# Tuning a nanobody against a Bacillota transcriptional repressor

The starting design is a 125-residue nanobody that sits across a strand and several helical segments of its target, a transcriptional repressor from Bacillota.

Target: MERFTIQRKLILDAVSELGHARIKDISKYLEAESYNVSLATIYRNIDSLVNDDLLKKVTLNLKEDYYEIKNQPNHDHFICEKCGKIIDVAPKFNDQKEYVDDLGNLVTSIAVTYYGICKDCKQKSK

Starting nanobody: QVQLQESGGGLVQAGGSLRLSCAASGRTDFINDMGWFRQAPGKEREFVATISWDSGYTYYTDSVKGRFTISRDNAKNTVYLQMNSLKPDDTAVYYCAATFRASSWYYQPSAYRYWGQGTQVTVSS

Backbone model:
Amino acid sequence: MERFTIQRKLILDAVSELGHARIKDISKYLEAESYNVSLATIYRNIDSLVNDDLLKKVTLNLKEDYYEIKNQPNHDHFICEKCGKIIDVAPKFNDQKEYVDDLGNLVTSIAVTYYGICKDCKQKSK
Amino acid sequence: QVQLQESGGGLVQAGGSLRLSCAASGRTDFINDMGWFRQAPGKEREFVATISWDSGYTYYTDSVKGRFTISRDNAKNTVYLQMNSLKPDDTAVYYCAATFRASSWYYQPSAYRYWGQGTQVTVSS
Repeated sequence: MERFTIQRKLILDAVSELGHARIKDISKYLEAESYNVSLATIYRNIDSLVNDDLLKKVTLNLKEDYYEIKNQPNHDHFICEKCGKIIDVAPKFNDQKEYVDDLGNLVTSIAVTYYGICKDCKQKSK
Repeated sequence: QVQLQESGGGLVQAGGSLRLSCAASGRTDFINDMGWFRQAPGKEREFVATISWDSGYTYYTDSVKGRFTISRDNAKNTVYLQMNSLKPDDTAVYYCAATFRASSWYYQPSAYRYWGQGTQVTVSS
């Protein structure tokens, strides 16, 4: 088991509190708690936490990756194209069971991502 | 961490009005949504209203639409619930709640990480 450090715990707690967090969101959150943790340290801990299945990467857009806690109820994501906010949404598919599809493939998981304009951005554009 | 403190509860006659306040302290600049829930004796905690911290967009449960208004004062980190035309069925402990997360299930208590201690509202006939 990898040694648990205070910085690793702080970063994991930050992601848990924020729900979906970029590296800069984590940095801002820790600074607000009076912790000065370098971006390099945050990157290393995020990589370690993902490798240990404590976090998962939410999106692969080219600009920035988001992270969330791995162990939580199933959900899908809505990504706002204007502000980048990630919104948790109820899953439309039950992906708790593996199944064999019509082509004989074993389906082990399903992930759905919606893209659009969130309610807050629609309201601000009025 | 966010600390929430409700105030403004009390006893009121049916048809009357009350205004609840919820002051937030701590990491208030991370709040995404704040809202109000209520719990009558022997019942589960139920959704009343929520407000988006950034945009001011509001949601209400059907039974309070037109009678209750949620509002916010970002400078004071405070959310208000103006309750008009109160009915005996509105009798409950009212809880303020807050979350840093955005989700489509804003009506479920599980969407909210931070809770106040509650304030009693009693509506007599």

Every structure and effect on binding here is computed, not measured. Numbering is sequential along each chain and follows no antibody scheme.

CDR3 lies along the target's strand, pairing backbone to backbone with Asp88, and also reaches target Ser16 and Glu17. CDR1 leans on the target helix bearing Tyr29 and Glu33, while CDR2 meets the one running from Lys119 to Lys124.

## 1. Alanine 102 to serine, tryptophan 105 to glutamate

In CDR3, Ala102 touches target Lys85 and Ile87 and pairs with Asp88, while Trp105 covers target His75 and Asp88 through Ala90. Following these changes, the target is predicted to be bound far worse than by the starting design, which we keep. No reliable placement emerges, but I suspect a charged carboxylate cannot replace the broad indole surface.

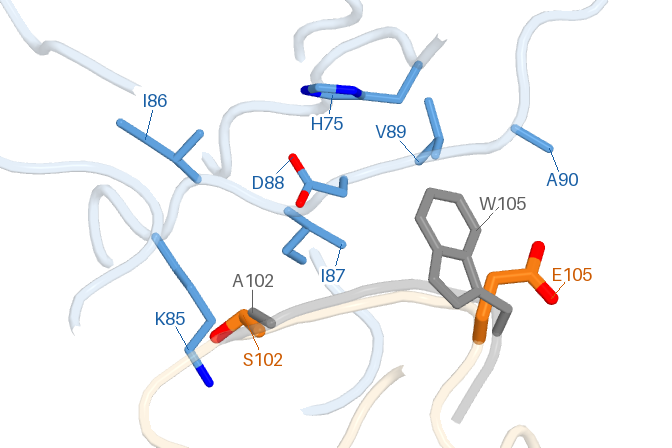
Alanine 102 to serine and tryptophan 105 to glutamate near target His75 and Lys85 through Ala90, with old side chains gray, new ones orange and target residues blue. Throughout, dashed lines are the polar contacts of just the one model drawn; the text counts only contacts that most of the models share.

## 2. Tyrosine 57 to tryptophan

Tyr57 in CDR2 rests against target Lys119 and Gln123. With tryptophan in place, the modelled engagement is better, and this becomes the working design. Trp57 keeps only the Lys119 contact, and binder Arg113 gains a hydrogen bond to the target's Ser16 backbone. The larger ring may cover the lysine's hydrocarbon stem more fully.

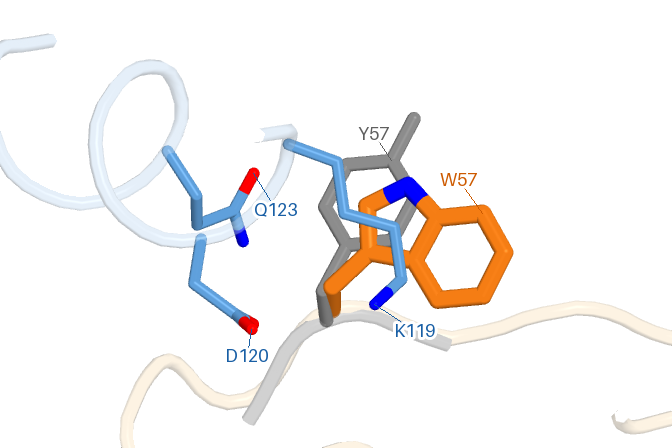
Tyrosine 57 to tryptophan, with target Lys119, Asp120 and Gln123.

## 3. Arginine 113 to phenylalanine

Arg113 in CDR3 hydrogen-bonds to target Ser16 and forms a salt bridge with Glu17. The mutant is predicted to bind about as well as the working design, so arginine stays. Phenylalanine lies against Glu17, and binder Phe30 picks up target Lys28. The added packing may offset the lost polar bonds.

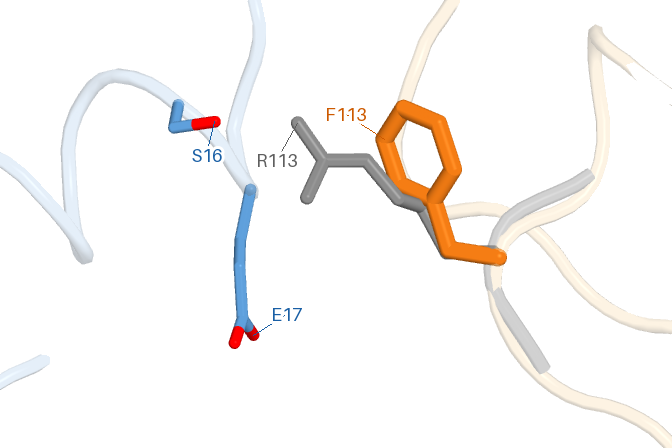
Arginine 113 to phenylalanine, with target Ser16 and Glu17.

## 4. Phenylalanine 30 to tyrosine, arginine 101 to lysine

Phe30 in CDR1 nestles among target Leu18, Tyr29 and Ala32; Arg101 in CDR3 touches target Gly19 and bonds to the Ser16 backbone. Computed affinity is essentially unchanged, and neither change is kept. Tyr30 loses Ala32 and Lys101 loses the hydrogen bond, but retaining a ring and a positive charge seems sufficient.

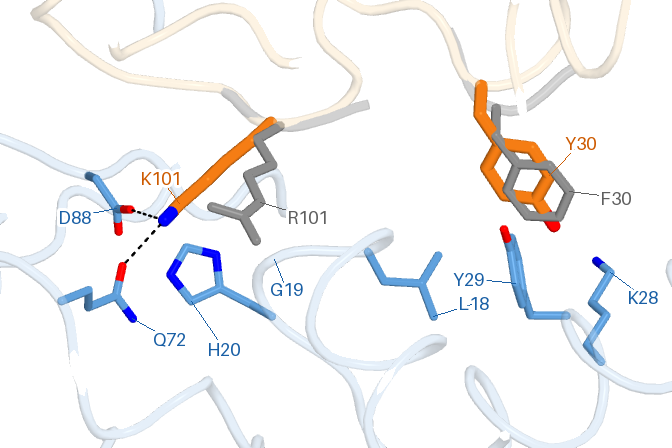
Phenylalanine 30 to tyrosine and arginine 101 to lysine, with target Leu18, Gly19 and Tyr29.

## 5. Serine 55 to aspartate, alanine 102 to asparagine

Ser55 in CDR2 hydrogen-bonds to target Asp120 and touches Gln123 and Lys124; Ala102 lies on the target strand. After these changes, the target is expected to be bound far worse, and the working design stands. The mutant has no trustworthy pose to inspect. Repulsion between the new aspartate and target Asp120 is plausible, though this pair cannot separate the two changes.

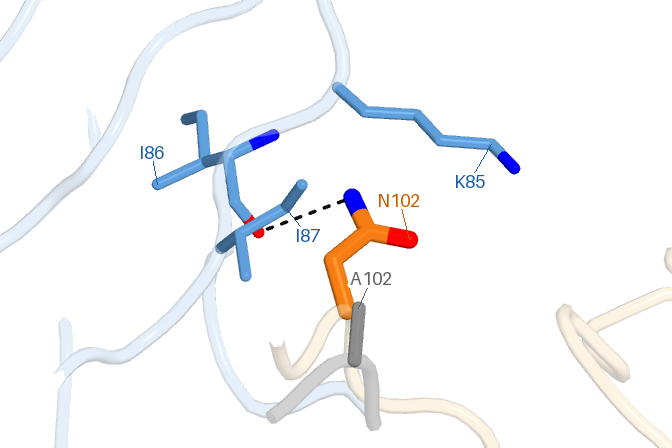
Alanine 102 to asparagine, with target Lys85, Ile86 and Ile87.

## 6. Arginine 27 to histidine, serine 55 to tryptophan

Arg27 in CDR1 lies along target Tyr29 and Ala32 and makes a salt bridge with Glu33; Ser55 bonds to target Asp120. With both replaced, predicted engagement is far worse, and the pair is dropped.

His27 hydrogen-bonds to Glu33, and Trp55 still bonds to Asp120. However, binder Ser52, Asp54 and Arg101 lose polar links to target Asp120, Lys124 and Ser16, respectively. Bulk at position 55 may displace its CDR2 neighbours.

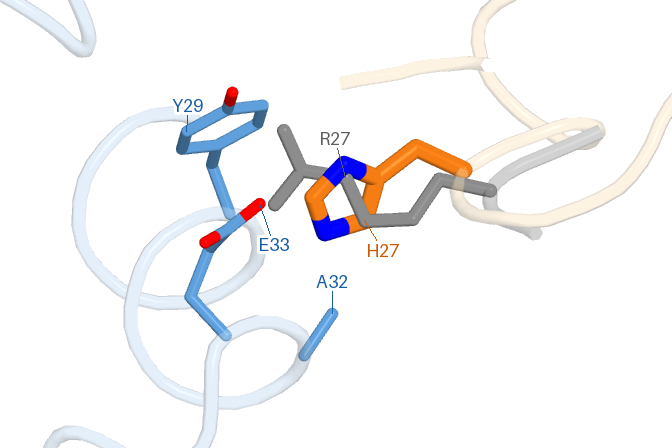
Arginine 27 to histidine, with target Tyr29, Ala32 and Glu33.

## 7. Phenylalanine 30 to valine, phenylalanine 100 to glutamate

Phe30 contacts target Leu18, Tyr29 and Ala32, and Phe100 in CDR3 leans on target Glu17. This mutant binds far worse in the prediction and is set aside. It cannot be placed with confidence, so I can only infer the cause: both rings are gone, and a negative charge would sit beside Glu17.

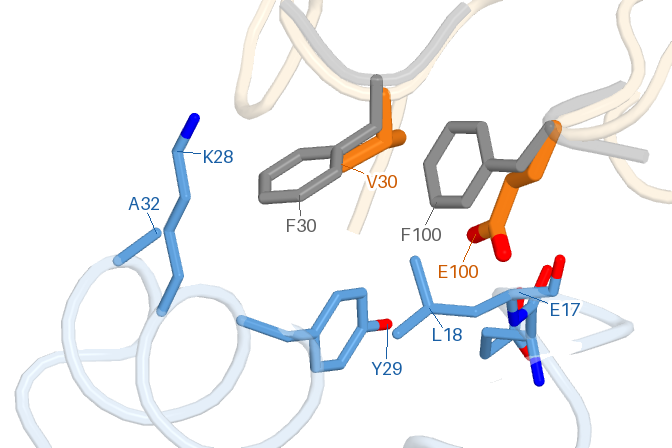
Phenylalanine 30 to valine and phenylalanine 100 to glutamate, laid onto the earlier design's pose, with target Glu17, Leu18, Tyr29 and Ala32.

## 8. Arginine 27 to proline, alanine 102 to asparagine

Arg27 holds its salt bridge to target Glu33, and Ala102 touches target Lys85 and Ile87. The computed result is a gain in affinity, and both changes enter the working design.

Pro27 only grazes target Ala32 and Glu33, while Asn102 keeps Ile87 and the backbone pairing. Binder Asp54 gains a salt bridge to target Lys85 and contact with Asp120, which may explain the improvement. Neither change earns the credit alone, but asparagine's acceptance here points to aspartate 55 as the trouble in mutant 5.

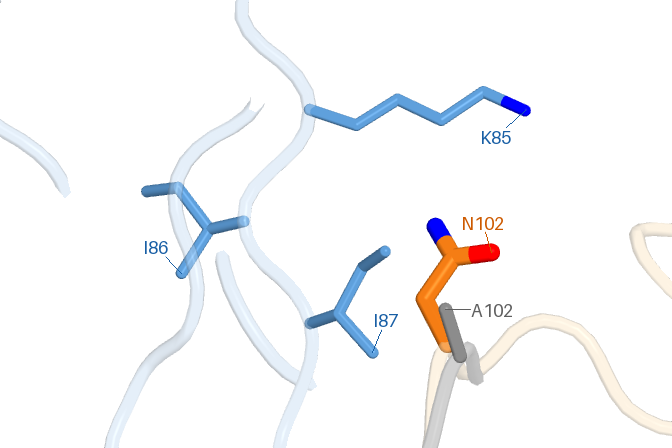
Alanine 102 to asparagine, beside target Lys85, Ile86 and Ile87.

## 9. Proline 27 to valine, tyrosine 114 to histidine

Pro27 skims target Ala32 and Glu33, and Tyr114 in CDR3 hydrogen-bonds to target Glu17. Following these changes, the target is predicted to be bound better, and both are carried forward. Val27 settles against Ala32 and Glu33, while His114 preserves the hydrogen bond. Closer packing at 27 is the visible difference, although the histidine could contribute too.

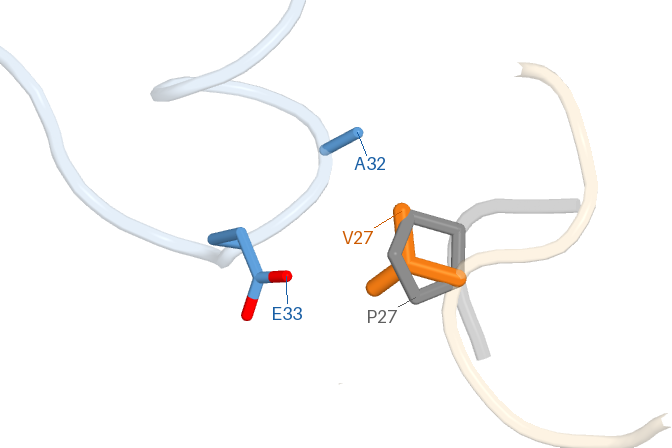
Proline 27 to valine, with target Ala32 and Glu33.

## 10. Serine 52 to glutamine, asparagine 102 to proline

Ser52 in CDR2 hydrogen-bonds to target Asp120; Asn102 sits against target Lys85 and Ile87. With this pair in place, modelled engagement is worse, so neither is kept. Pro102 retains the backbone pairing, but Gln52 touches Asp120 without bonding, and binder Asp54 loses its bridge to Lys85. New hydrogen bonds elsewhere apparently do not compensate.

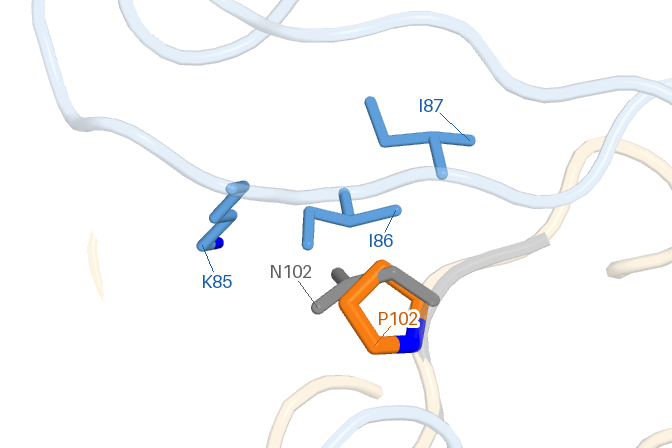
Asparagine 102 to proline, with target Lys85, Ile86 and Ile87.

## 11. Tryptophan 57 to glutamine

Trp57 lies on target Lys119. The glutamine mutant is predicted to bind worse, and tryptophan stays. Gln57 contacts target Gln123 instead, leaving Lys119 to binder Tyr59, and binder Ser104 loses a hydrogen bond to target Asp88. Together with mutant 2, this suggests a preference for a broad aromatic face at 57.

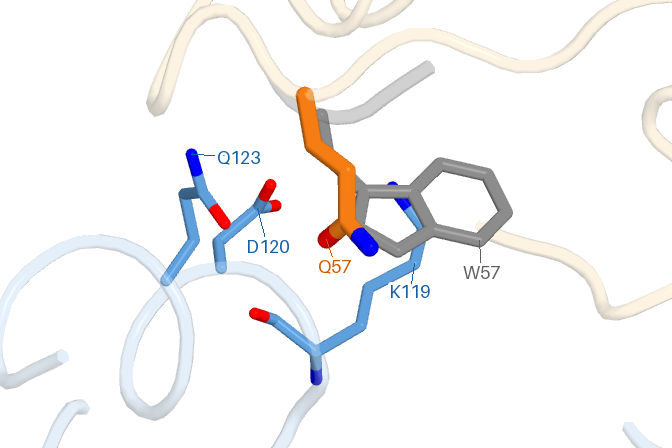
Tryptophan 57 to glutamine, with target Lys119, Asp120 and Gln123.

## 12. Phenylalanine 30 to valine, asparagine 102 to serine

Phe30 now spans target Leu18, Lys28, Tyr29 and Ala32, while Asn102 lies on target Lys85 and Ile87. The calculation gives a loss in affinity, leaving the working design unchanged. Ser102 keeps the strand contacts, but Val30 merely brushes Tyr29, and binder Asp54 loses its bridge to Lys85. Valine is probably too short to fill the ring's place.

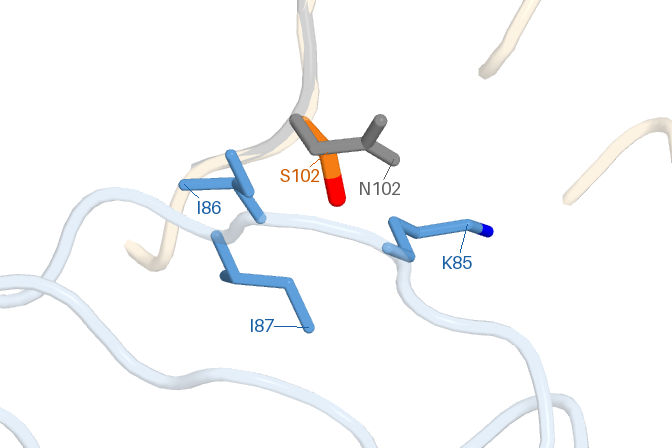
Asparagine 102 to serine, with target Lys85, Ile86 and Ile87.

## 13. Asparagine 102 to serine

Here Asn102, which touches target Lys85 and Ile87 and pairs with Asp88, changes alone. The target is expected to be bound about as well as by the working design, which retains asparagine. Serine makes the same contacts, implicating valine 30 in the previous loss. Binder Asp54 again loses Lys85, so that bridge seems less important than mutant 8 suggested.

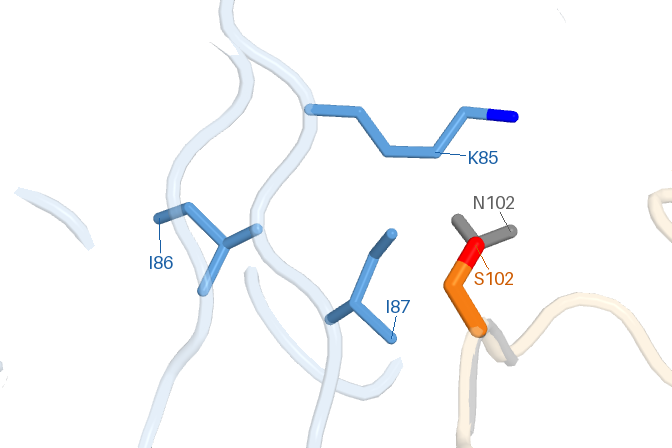
Asparagine 102 to serine, beside target Lys85 through Ile87.

## 14. Serine 55 to isoleucine, serine 103 to alanine

Ser55 bonds to target Asp120, whereas Ser103 in CDR3 scarcely reaches target Ile87 and Asp88. With both changed, predicted engagement is far worse, and the serines stay. Ala103 is just as peripheral. Ile55 has no hydroxyl to offer Asp120, and binder Ser52 loses its bond there too, making position 55 the likelier cause.

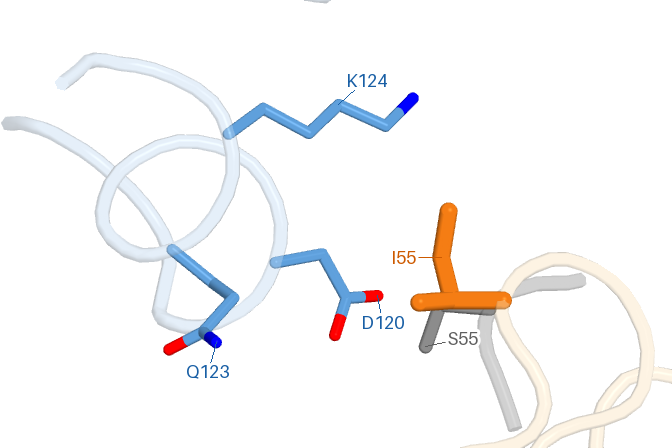
Serine 55 to isoleucine, with target Asp120, Gln123 and Lys124.

## 15. Aspartate 54 to leucine, phenylalanine 100 to valine

Asp54 in CDR2 bridges target Lys85 and Lys124, close to the like charge of Asp120; Phe100 touches target Glu17 and Tyr29. The mutant binds worse in the model and is not kept. Leu54 hardly meets Lys124, and Val100 trades Tyr29 for target Leu18. Losing the salt bridges and the ring probably outweighs any relief from repulsion.

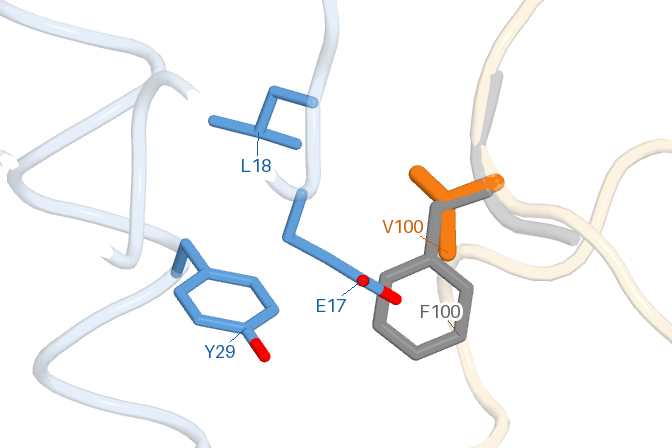
Phenylalanine 100 to valine, with target Glu17, Leu18 and Tyr29.

## 16. Phenylalanine 30 to serine, serine 104 to glycine

Phe30 covers the patch around target Leu18 and Tyr29; Ser104 in CDR3 bonds to the target's Asp88 backbone and touches Val89. The prediction is a loss in affinity, and neither change is adopted. Ser30 makes only glancing contact with Leu18, and Gly104 keeps just the backbone pairing. Lost packing at either position could be responsible, and glycine may also loosen the loop.

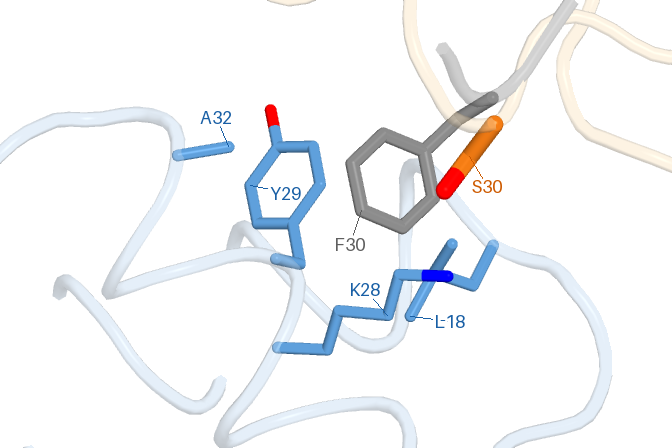
Phenylalanine 30 to serine, with target Leu18, Lys28, Tyr29 and Ala32.

## The final design and what the target wants

The best design is mutant 9, which carries arginine 27 to valine, tyrosine 57 to tryptophan, alanine 102 to asparagine and tyrosine 114 to histidine. It is predicted to bind far better than the start, with moderate confidence in the modelled interface.

Final nanobody: QVQLQESGGGLVQAGGSLRLSCAASGVTDFINDMGWFRQAPGKEREFVATISWDSGWTYYTDSVKGRFTISRDNAKNTVYLQMNSLKPDDTAVYYCAATFRNSSWYYQPSAYRHWGQGTQVTVSS

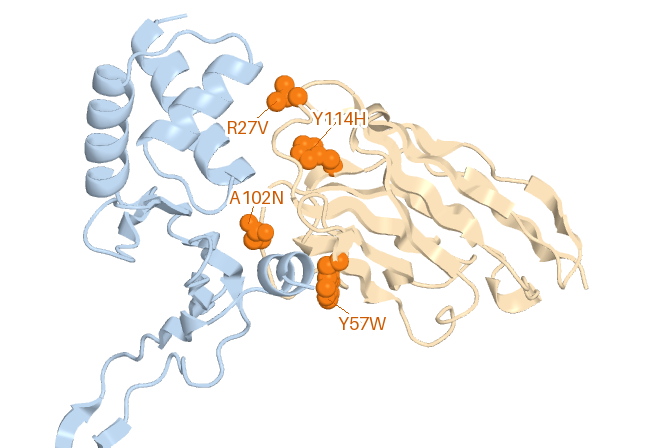
The whole final complex, target pale blue and binder pale orange, with side chains that differ from the start as orange spheres.

The predictions favor aromatic side chains at binder position 30, against target Leu18 and Tyr29, and at 57, where tryptophan does best against target Lys119. They also favor keeping Phe100, Ser104 and Trp105, though these were changed only in pairs, along with CDR3's backbone pairing to target Asp88. Around target Asp120 and Lys124, they favor small polar residues: serines at 52 and 55 for hydrogen bonds, and aspartate at 54 for the lysine.

There is more latitude at binder positions 101, 102 and 113, and position 27 does well without a salt bridge, as valine accompanied by histidine at 114. The things to avoid, judging mostly from paired changes, are small residues at 30, bulk or negative charge at 55, and carboxylates in place of the rings at 100 and 105.